# Changes to an antibody Fv against a HicA family toxin

The target is a type II toxin-antitoxin system HicA family toxin from a Candidatus Woesearchaeota archaeon.

Target sequence: MKIPRNISGIEVIKVLVKYYGWEVYRRQGSHVTLKKRSEVEILTVPLHFQLDIGTFLAILRKANIEKEDFLKKL

Starting Fv, numbered sequentially along each chain: VH: EVQLQQSGAELVRPGASVKLSCTASGFTISNGYVHWVKQRPEQGLEWIGRIYPGDGDTRYAPKFQDKATITADTSSNTAYLQLSSLTSEDTAVYYCTRHYYGANDFEDYWGQGTTLTVSS VL: DIQMTQTTSSLSASLGDRVTISCRASQDIDYVVNWYQQKPDGTVKLLIYYADDLASGVPSRFSGSGSGTDYSLTISNLEQEDIATYFCQQYYDKPWTFGGGTKLEIK

This is the structural model for those sequences.
């Protein structure tokens, strides 16, 4: 399943919040920090209109989310 | 019509700094990434880093972290690469490139390259 | 860092030939690879993105394939204008890295 070519940071945040239990913690300029009560990790998501694929995949790895499962929620 | 125009060749002495420019025409750089790439004949192509000009967010390859500074000016549609403390290892051709998904097209353009020569 | 290896540094072929240029990543990169053409004058142009998608304005005689760690660029029906060096480039994880290049000559 190919990664969509124009995933935005806002779309990633929405899916993380809606389906994976992450919460917006704060905004630092054009980056948003998310945290999840059951995790020690925090996520930082750039508010870019077209998130580069490497950044998108790194966010999923840090969140321990399978790429295919995430893409179904877009 | 669409292009990245880079500044002209530079001849500089070791220890100096230089600032290379990359101006876009036919599109606006603020909604995509501008990347810088170094090319030497024996070393191939090396990614230096990138900027998202819309918010100034930068990322660098570790080997360039203390060598390069990437900036952009969205009002002039121009990205910049500054290289400091120049040595002979910095002699190369430097390319700027853009990676952007347009409405119906993928856009990946390279500038013509800027030759930097660092010589005593 | 992810290493990209193009084991063939140069090859010669005849007009009309079909050639395949290979690229291997040091880990699975999930199709996140581009192919670039650099002409002798230094001009660089994207040919293939995301392993097998043809870039706008690129002739259909260029194609990409592969998966996992192994990727290929195929050029069918070689033309004189195809004299160039071809690079693969991964953008799966930073820093982005390039293969060493394959120089194509027409004999």
């Amino acid at each position: 399943m190919k990664i969509p070519r124009n995933i935005s940071g806002i779309e990633v945040i929405k899916v993380l919040v809606k389906y994976y239990g992450w919460e917006v913690y704060r905004r630092q300029g054009s980056h948003v920090t998310l945290k999840k009560r059951s995790e020690v990790e925090i996520l930082t998501v750039p508010l870019h209109f077209q998130l580069d694929i490497g950044t998108f995949l790194a966010i999923l790895r840090k969140a321990n989310i399978e790429k295919e499962d995430f893409l179904k929620k877009l | 019509e669409v292009q990245l125009q880079q500044s002209g060749a530079e001849l500089v002495r070791p220890g100096a700094s230089v600032k290379l420019s990359c101006t876009a025409s036919g599109f606006t750089i603020s909604n995509g990434y501008v990347h810088w790439v170094k090319q030497r004949p024996e070393q191939g192509l090396e990614w230096i880093g990138r900027i998202y000009p819309g918010d100034g967010d930068t990322r660098y390859a570790p080997k360039f972290q203390d060598k390069a500074t990437i900036t952009a000016d969205t009002s002039s549609n121009t990205a910049y690469l500054q290289l400091s403390s120049l040595t002979s290892e910095d002699t190369a051709v430097y390319y700027c490139t853009r990676h952007y998904y347009g409405a119906n097209d993928f856009e990946d353009y390279w500038g013509q390259g800027t030759t930097l020569t660092v010589s005593s | 860092d992810i290493q990209m290896t193009q084991t063939t540094s140069s090859l010669s072929a005849s007009l009309g030939d079909r050639v395949t240029i290979s690229c291997r990543a040091s880990q699975d990169i999930d199709y996140v690879v581009n192919w670039y053409q650099q002409k002798p004058d230094g001009t660089v142009k994207l040919l293939i993105y995301y392993a097998d998608d043809l870039a706008s304005g690129v002739p259909s005689r260029f194609s990409g394939s592969g998966s996992g760690t192994d990727y290929s660029l195929t050029i069918s029906n070689l033309e004189q204008e195809d004299i160039a060096t071809y690079f693969c480039q991964q953008y799966y994880d930073k820093p982005w890295t390039f293969g060493g290049g394959t120089k194509l000559e027409i004999k």

Every structure and outcome here is a computed prediction, not a laboratory measurement.

1. When heavy Y100V is introduced into the starting design, predicted binding weakens. This CDR-H3 tyrosine has no lasting contact with the target, yet with valine the complex cannot be placed reliably. The contacts do not explain the loss; perhaps the ring supports the loop.

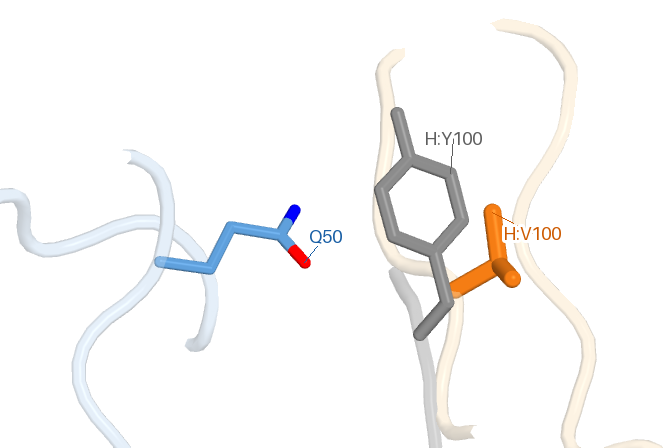
Heavy Y100V near target Q50, with the old side chain gray, the new one orange and target residues blue. Here and below, any dashes link polar atoms that lie close in one sampled model; the text counts only contacts that most of the models share.

2. The verdict on heavy Y100V + light Y91F is reduced predicted binding. Light Y91, in CDR-L3, rests against target I53. Phenylalanine keeps the ring, but the mutant finds no convincing orientation. Since heavy Y100V loses on its own, we cannot blame the missing hydroxyl.

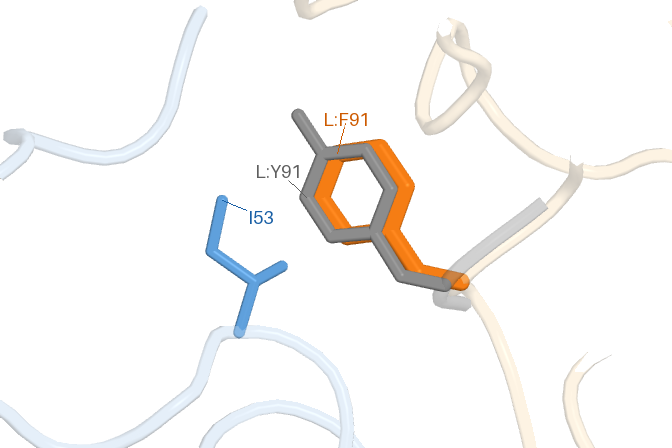
Light Y91F beside target I53.

3. Consider heavy Y100H + light D30E + light Y50T + light D53Y. Modelled affinity falls relative to the start. There, light D30 and D53 form salt bridges with target K67 and K2 respectively, while light Y50 lies against target K2 and hydrogen-bonds to the I3 backbone. The mutant's placement is uncertain, and no single change can be held responsible.

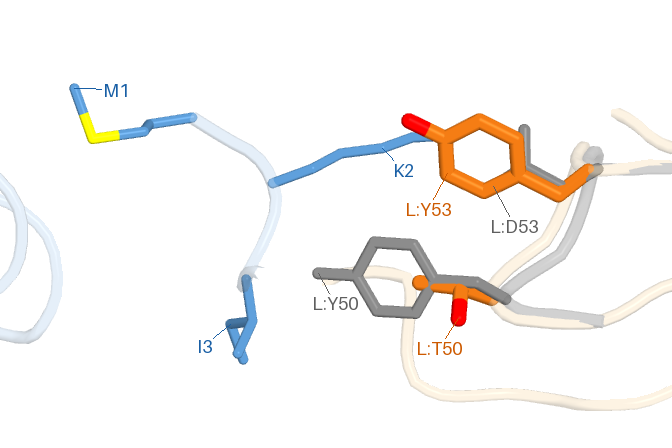
Light Y50T + light D53Y with target M1, K2 and I3.

4. With heavy Y33F introduced, binding is predicted to weaken. This CDR-H1 tyrosine sits against target H48 and D52, hydrogen-bonding to the histidine and to the aspartate's backbone. Removing only the hydroxyl leaves the complex poorly defined, which suggests that its polar bonds help position the target.

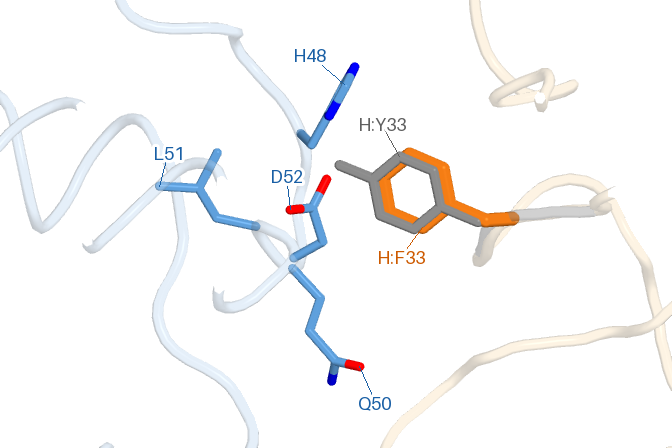
Heavy Y33F among target H48, Q50, L51 and D52.

5. For heavy Y52M, the computed verdict is reduced binding. The CDR-H2 tyrosine leans on target H48 and hydrogen-bonds to the F49 backbone. Methionine offers neither ring nor hydroxyl, plausibly why no dependable arrangement emerges. The starting design remains the current lead.

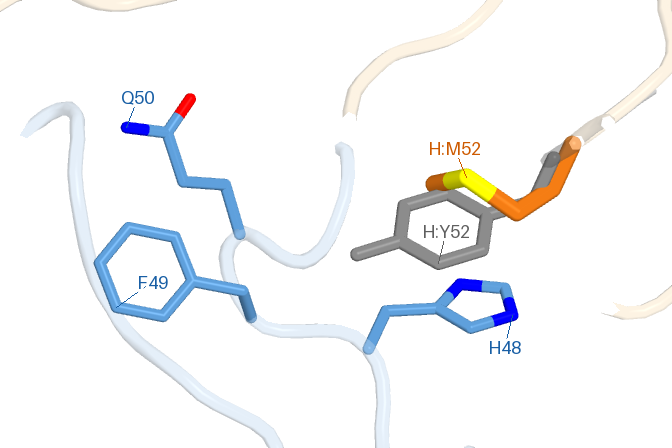
Heavy Y52M with target H48, F49 and Q50.

6. Take light W96Y. Predicted affinity rises sharply, and this mutant becomes the current lead. The CDR-L3 tryptophan has no persistent partner, whereas tyrosine hydrogen-bonds to target D52 and fits against G54. Light Y91 also gains a backbone-to-backbone hydrogen bond with target G54, and light D93 settles against target R61. The smaller ring probably lets the target helix approach while presenting a hydroxyl to the carboxylate.

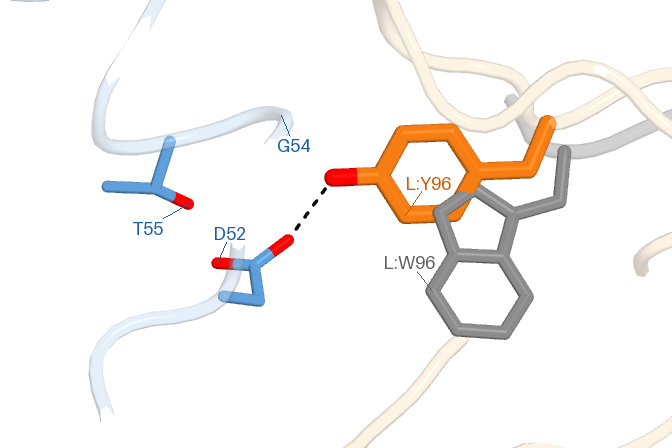
Light W96Y facing target D52, G54 and T55.

7. When heavy D55L + heavy Y101T + light D53G enter the current lead, modelled binding weakens greatly. In the lead, heavy D55 hydrogen-bonds to target S30 and H48, heavy Y101 lies along target R5 and Q50, and light D53 pairs with target K2 and R5. Losing both carboxylates and the ring may together explain why the mutant has no clear binding mode.

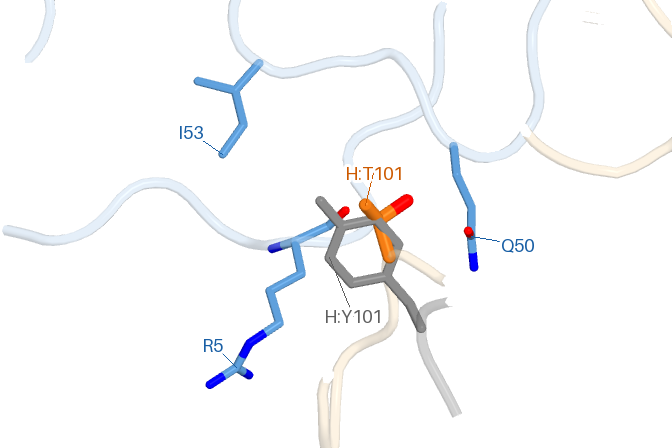
Heavy Y101T, laid onto the earlier design's pose, with target R5, Q50 and I53.

8. The verdict on heavy D57N + heavy Y101Q + light Y92Q is much weaker predicted binding. Heavy D57 ordinarily hydrogen-bonds to target H31 and touches H48, while light Y92 covers target L57 and R61. Amides may substitute poorly for that charge and for the broad tyrosine faces, but the mutant's geometry is too uncertain to say which matters most.

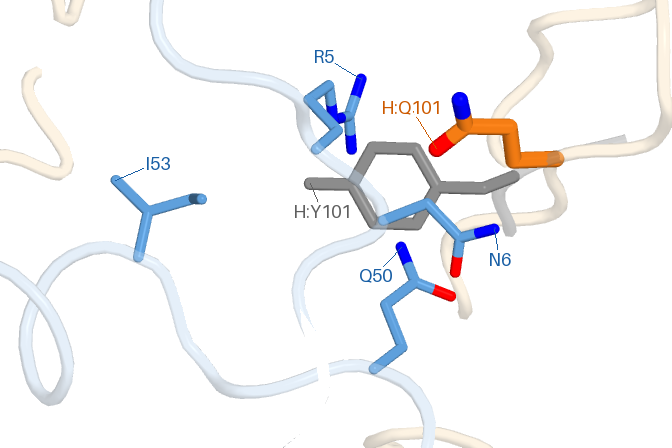
Heavy Y101Q with target R5, N6, Q50 and I53.

9. Consider heavy D55H + heavy Y101S + light Y49G + light Y50N. Expected affinity drops steeply, and no trustworthy complex forms in the prediction. Heavy Y101 and the framework residue light Y49 both contact target R5, and light Y50 meets target K2. The changes strip aromatic surface from this basic stretch while also replacing the partner of target S30 and H48.

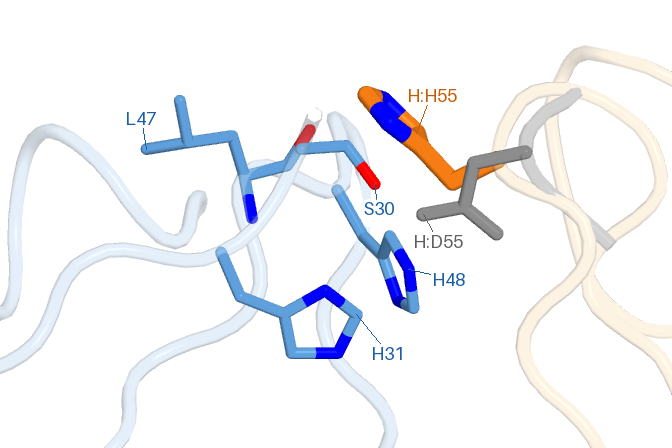
Heavy D55H, superposed on the earlier design's pose, with target S30, H31, L47 and H48.

10. Introducing light D53S + light D93G greatly weakens predicted binding. Light D53, in CDR-L2, forms salt bridges with target K2 and R5, and light D93, in CDR-L3, does so with target R61. Without these acids the orientation becomes doubtful, suggesting that charge pairing helps seat the light chain.

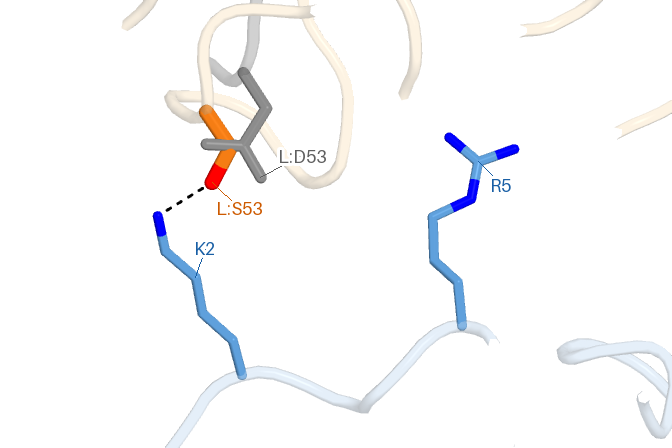
Light D53S near target K2 and R5.

11. For heavy F106Y + light Y31E, the verdict is improved predicted binding, and both are carried forward. Heavy position 106 gives up its contact with target R5, while light position 31, previously unengaged, now grazes target K2. Light Y50 gains a backbone hydrogen bond to target K2 and contact with I53, and light Y92 slips off target R61. Extra negative charge near the lysine may help, though the contacts offer no clear explanation.

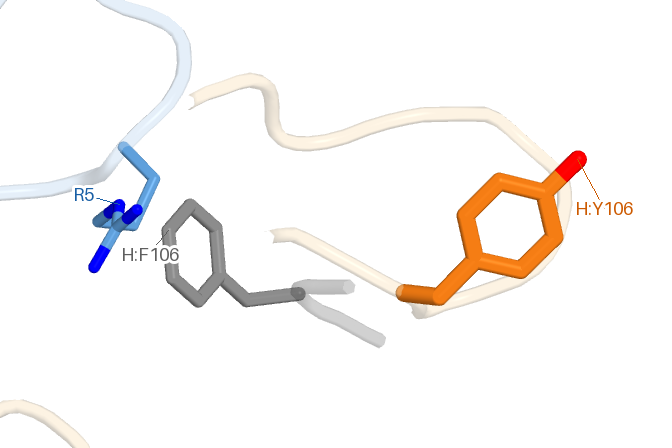
Heavy F106Y beside target R5.

12. Take light Y96M. Computed affinity falls far below that of the current lead. Methionine keeps neither the hydrogen bond to target D52 nor the contact with G54. Light Y91 loses its backbone bond to target G54 and light D93 its close fit against target R61, although heavy Y33 gains a bond to target D52. Merely being smaller than tryptophan seems insufficient here: the site appears to favor a ring bearing a hydroxyl.

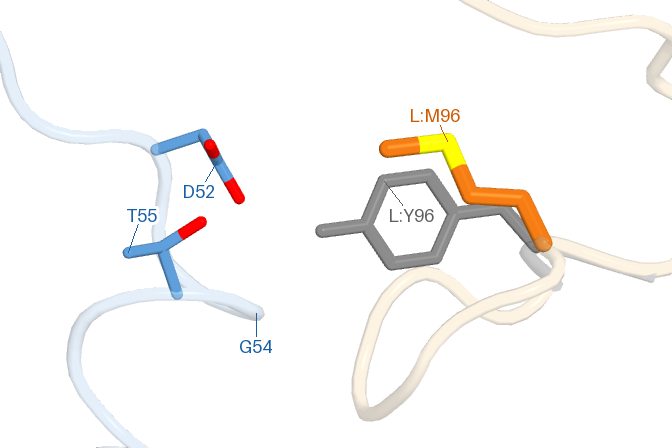
Light Y96M facing target D52, G54 and T55.

13. When heavy H99N + heavy Y106D + light A55E + light K94F are introduced, predicted binding improves, and all join the current lead. Heavy D106 and light E55 create salt bridges to target R5, while heavy position 99 stays out of contact. Light position 94 trades a salt bridge with target D52 and a hydrogen bond to T55 for ring contact with D52 and G54, and heavy R50 takes over those polar bonds. Light V32 and Y50 leave target I53, and light Y91 loses its bond to target G54. Pairing the target's arginine is a plausible benefit, but no change is isolated.

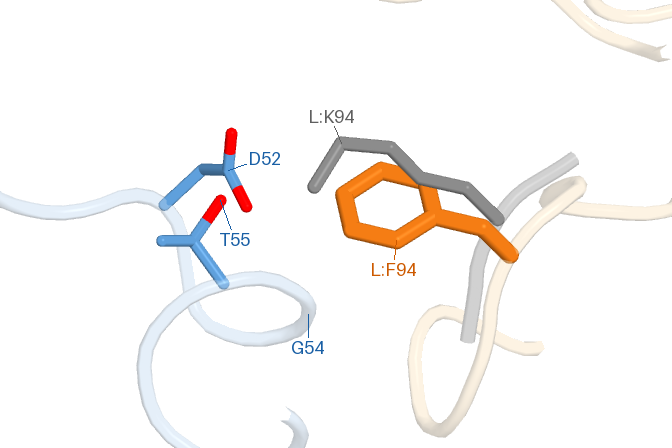
Light K94F with target D52, G54 and T55.

14. The verdict on light D30Y is reduced binding in the prediction. The CDR-L1 aspartate forms a salt bridge with target K67, which tyrosine only brushes. Light V32 picks up contact with target L57, apparently too little to make up for the lost charge pair.

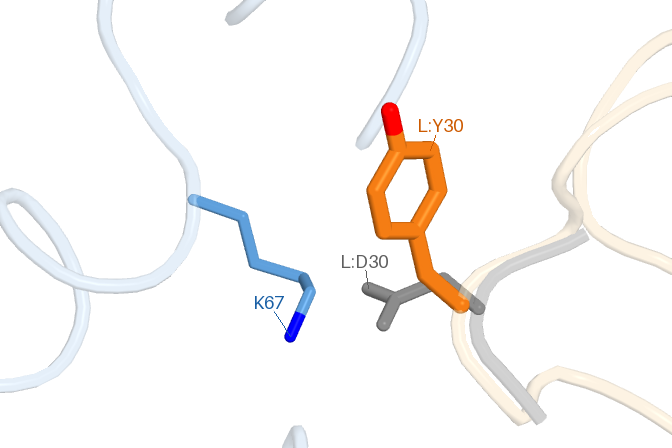
Light D30Y beside target K67.

15. Consider light Y50M + light D52R + light Y92F. Modelled affinity is lower than the current lead's. Light M50 still touches target I3 but loses the bond to its backbone and the contact with K2. Light R52 forfeits the salt bridge to target K2, and light F92 keeps its backbone bond to target R61 but leaves L57. Light V32 now reaches that leucine, while heavy Y100 parts from target Q50. Charge reversal near the lysine is one reasonable suspect.

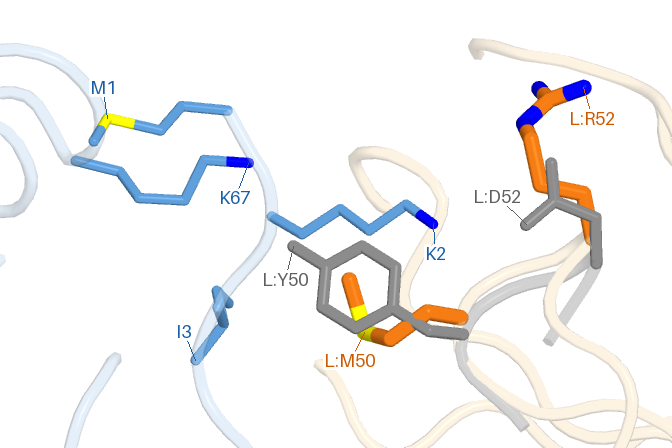
Light Y50M + light D52R with target M1, K2, I3 and K67.

16. With light D52L + light F94W in place, expected binding weakens. Leucine abandons the salt bridge to target K2. Tryptophan moves off target D52 and spreads over G54, T55 and A58. The broader contact may fail to repay the lost charge, or the bulk may itself be unhelpful.

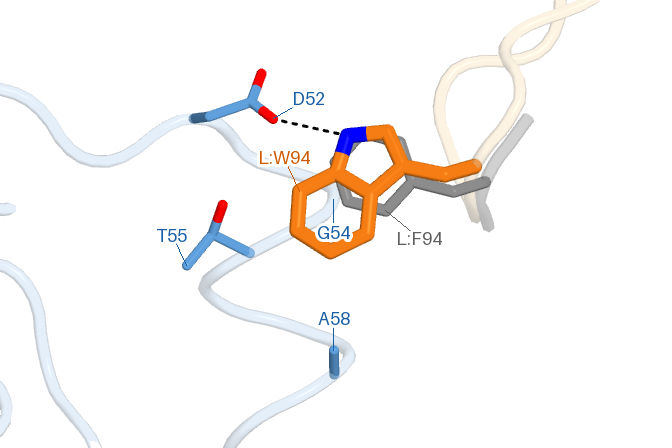
Light F94W against target D52, G54, T55 and A58.

17. For light D53W, the computed verdict is reduced binding. Aspartate nestles against target K2 in a salt bridge, whereas tryptophan finds no stable partner. Light E31 now pairs with that lysine, but does not seem to be an equivalent replacement.

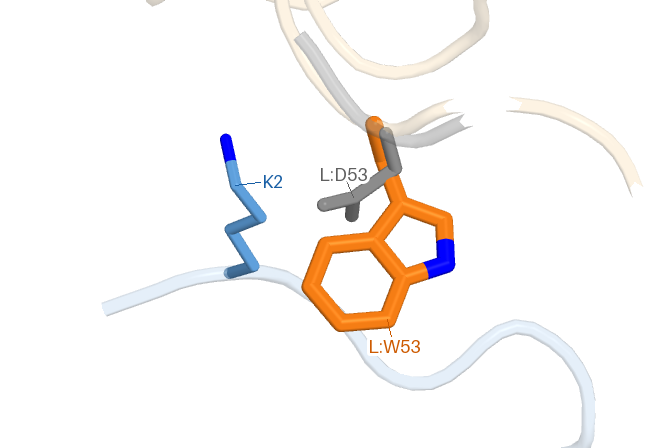
Light D53W near target K2.

18. Take heavy G102Q + light Y50A + light F94Y. Predicted affinity rises, and these changes are kept. Light Y94 hydrogen-bonds to target D52 and T55 while lying against G54 and T55. Heavy Q102, like the glycine, only skims target Q50. Light A50 releases target I3 and scarcely reaches K2, so that ring is dispensable in this setting. Light V32 gains contact with target L57, and heavy D106 loses its salt bridge to target R5. The new hydroxyl is an attractive explanation, though it is not tested alone.

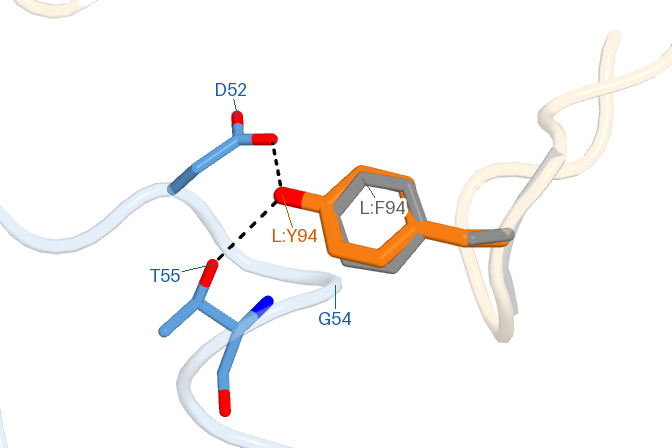
Light F94Y with target D52, G54 and T55.

Mutant 18 is the best design overall, with a confidently modelled interface and far better predicted binding than the start. It carries heavy H99N + G102Q + F106D and light Y31E + Y50A + A55E + K94Y + W96Y.

Final sequence: VH: EVQLQQSGAELVRPGASVKLSCTASGFTISNGYVHWVKQRPEQGLEWIGRIYPGDGDTRYAPKFQDKATITADTSSNTAYLQLSSLTSEDTAVYYCTRNYYQANDDEDYWGQGTTLTVSS VL: DIQMTQTTSSLSASLGDRVTISCRASQDIDEVVNWYQQKPDGTVKLLIYAADDLESGVPSRFSGSGSGTDYSLTISNLEQEDIATYFCQQYYDYPYTFGGGTKLEIK

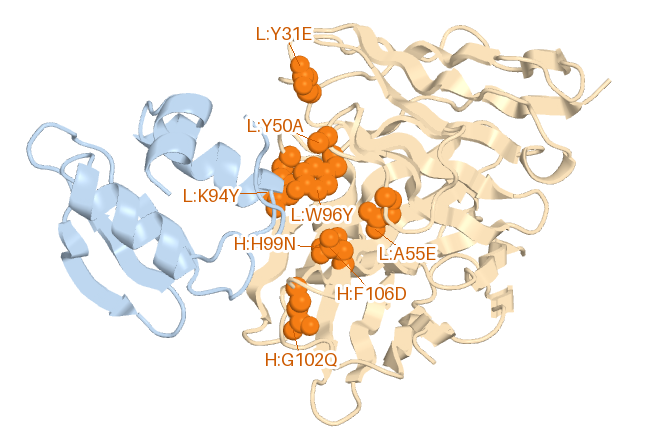
The whole final complex, with the target pale blue, the binder pale orange and side chains that differ from the start as orange spheres.

The predictions favor tyrosines around target H48 through T55, where a ring can lie close and a hydroxyl can find a partner. Single changes support this at heavy 33, heavy 52 and, most strongly, light 96. Light Y94 fits the pattern, with evidence only from combined changes. Nearby, heavy D55 and D57 supply hydrogen bonds to target S30, H31 and H48.

Toward the target's basic residues, the predictions favor acids: light D52 and D53 for target K2, light E55 for target R5, light D93 for target R61 and light D30 for target K67. Aromatic surface completes the interface, with heavy Y101 and light Y49 against target R5, and light Y91 and Y92 against target I53 and L57.

They argue against neutralizing or reversing those acids, replacing the central tyrosines with side chains that lack a hydroxyl, and assuming that a residue with little target contact, such as heavy Y100, is free to change.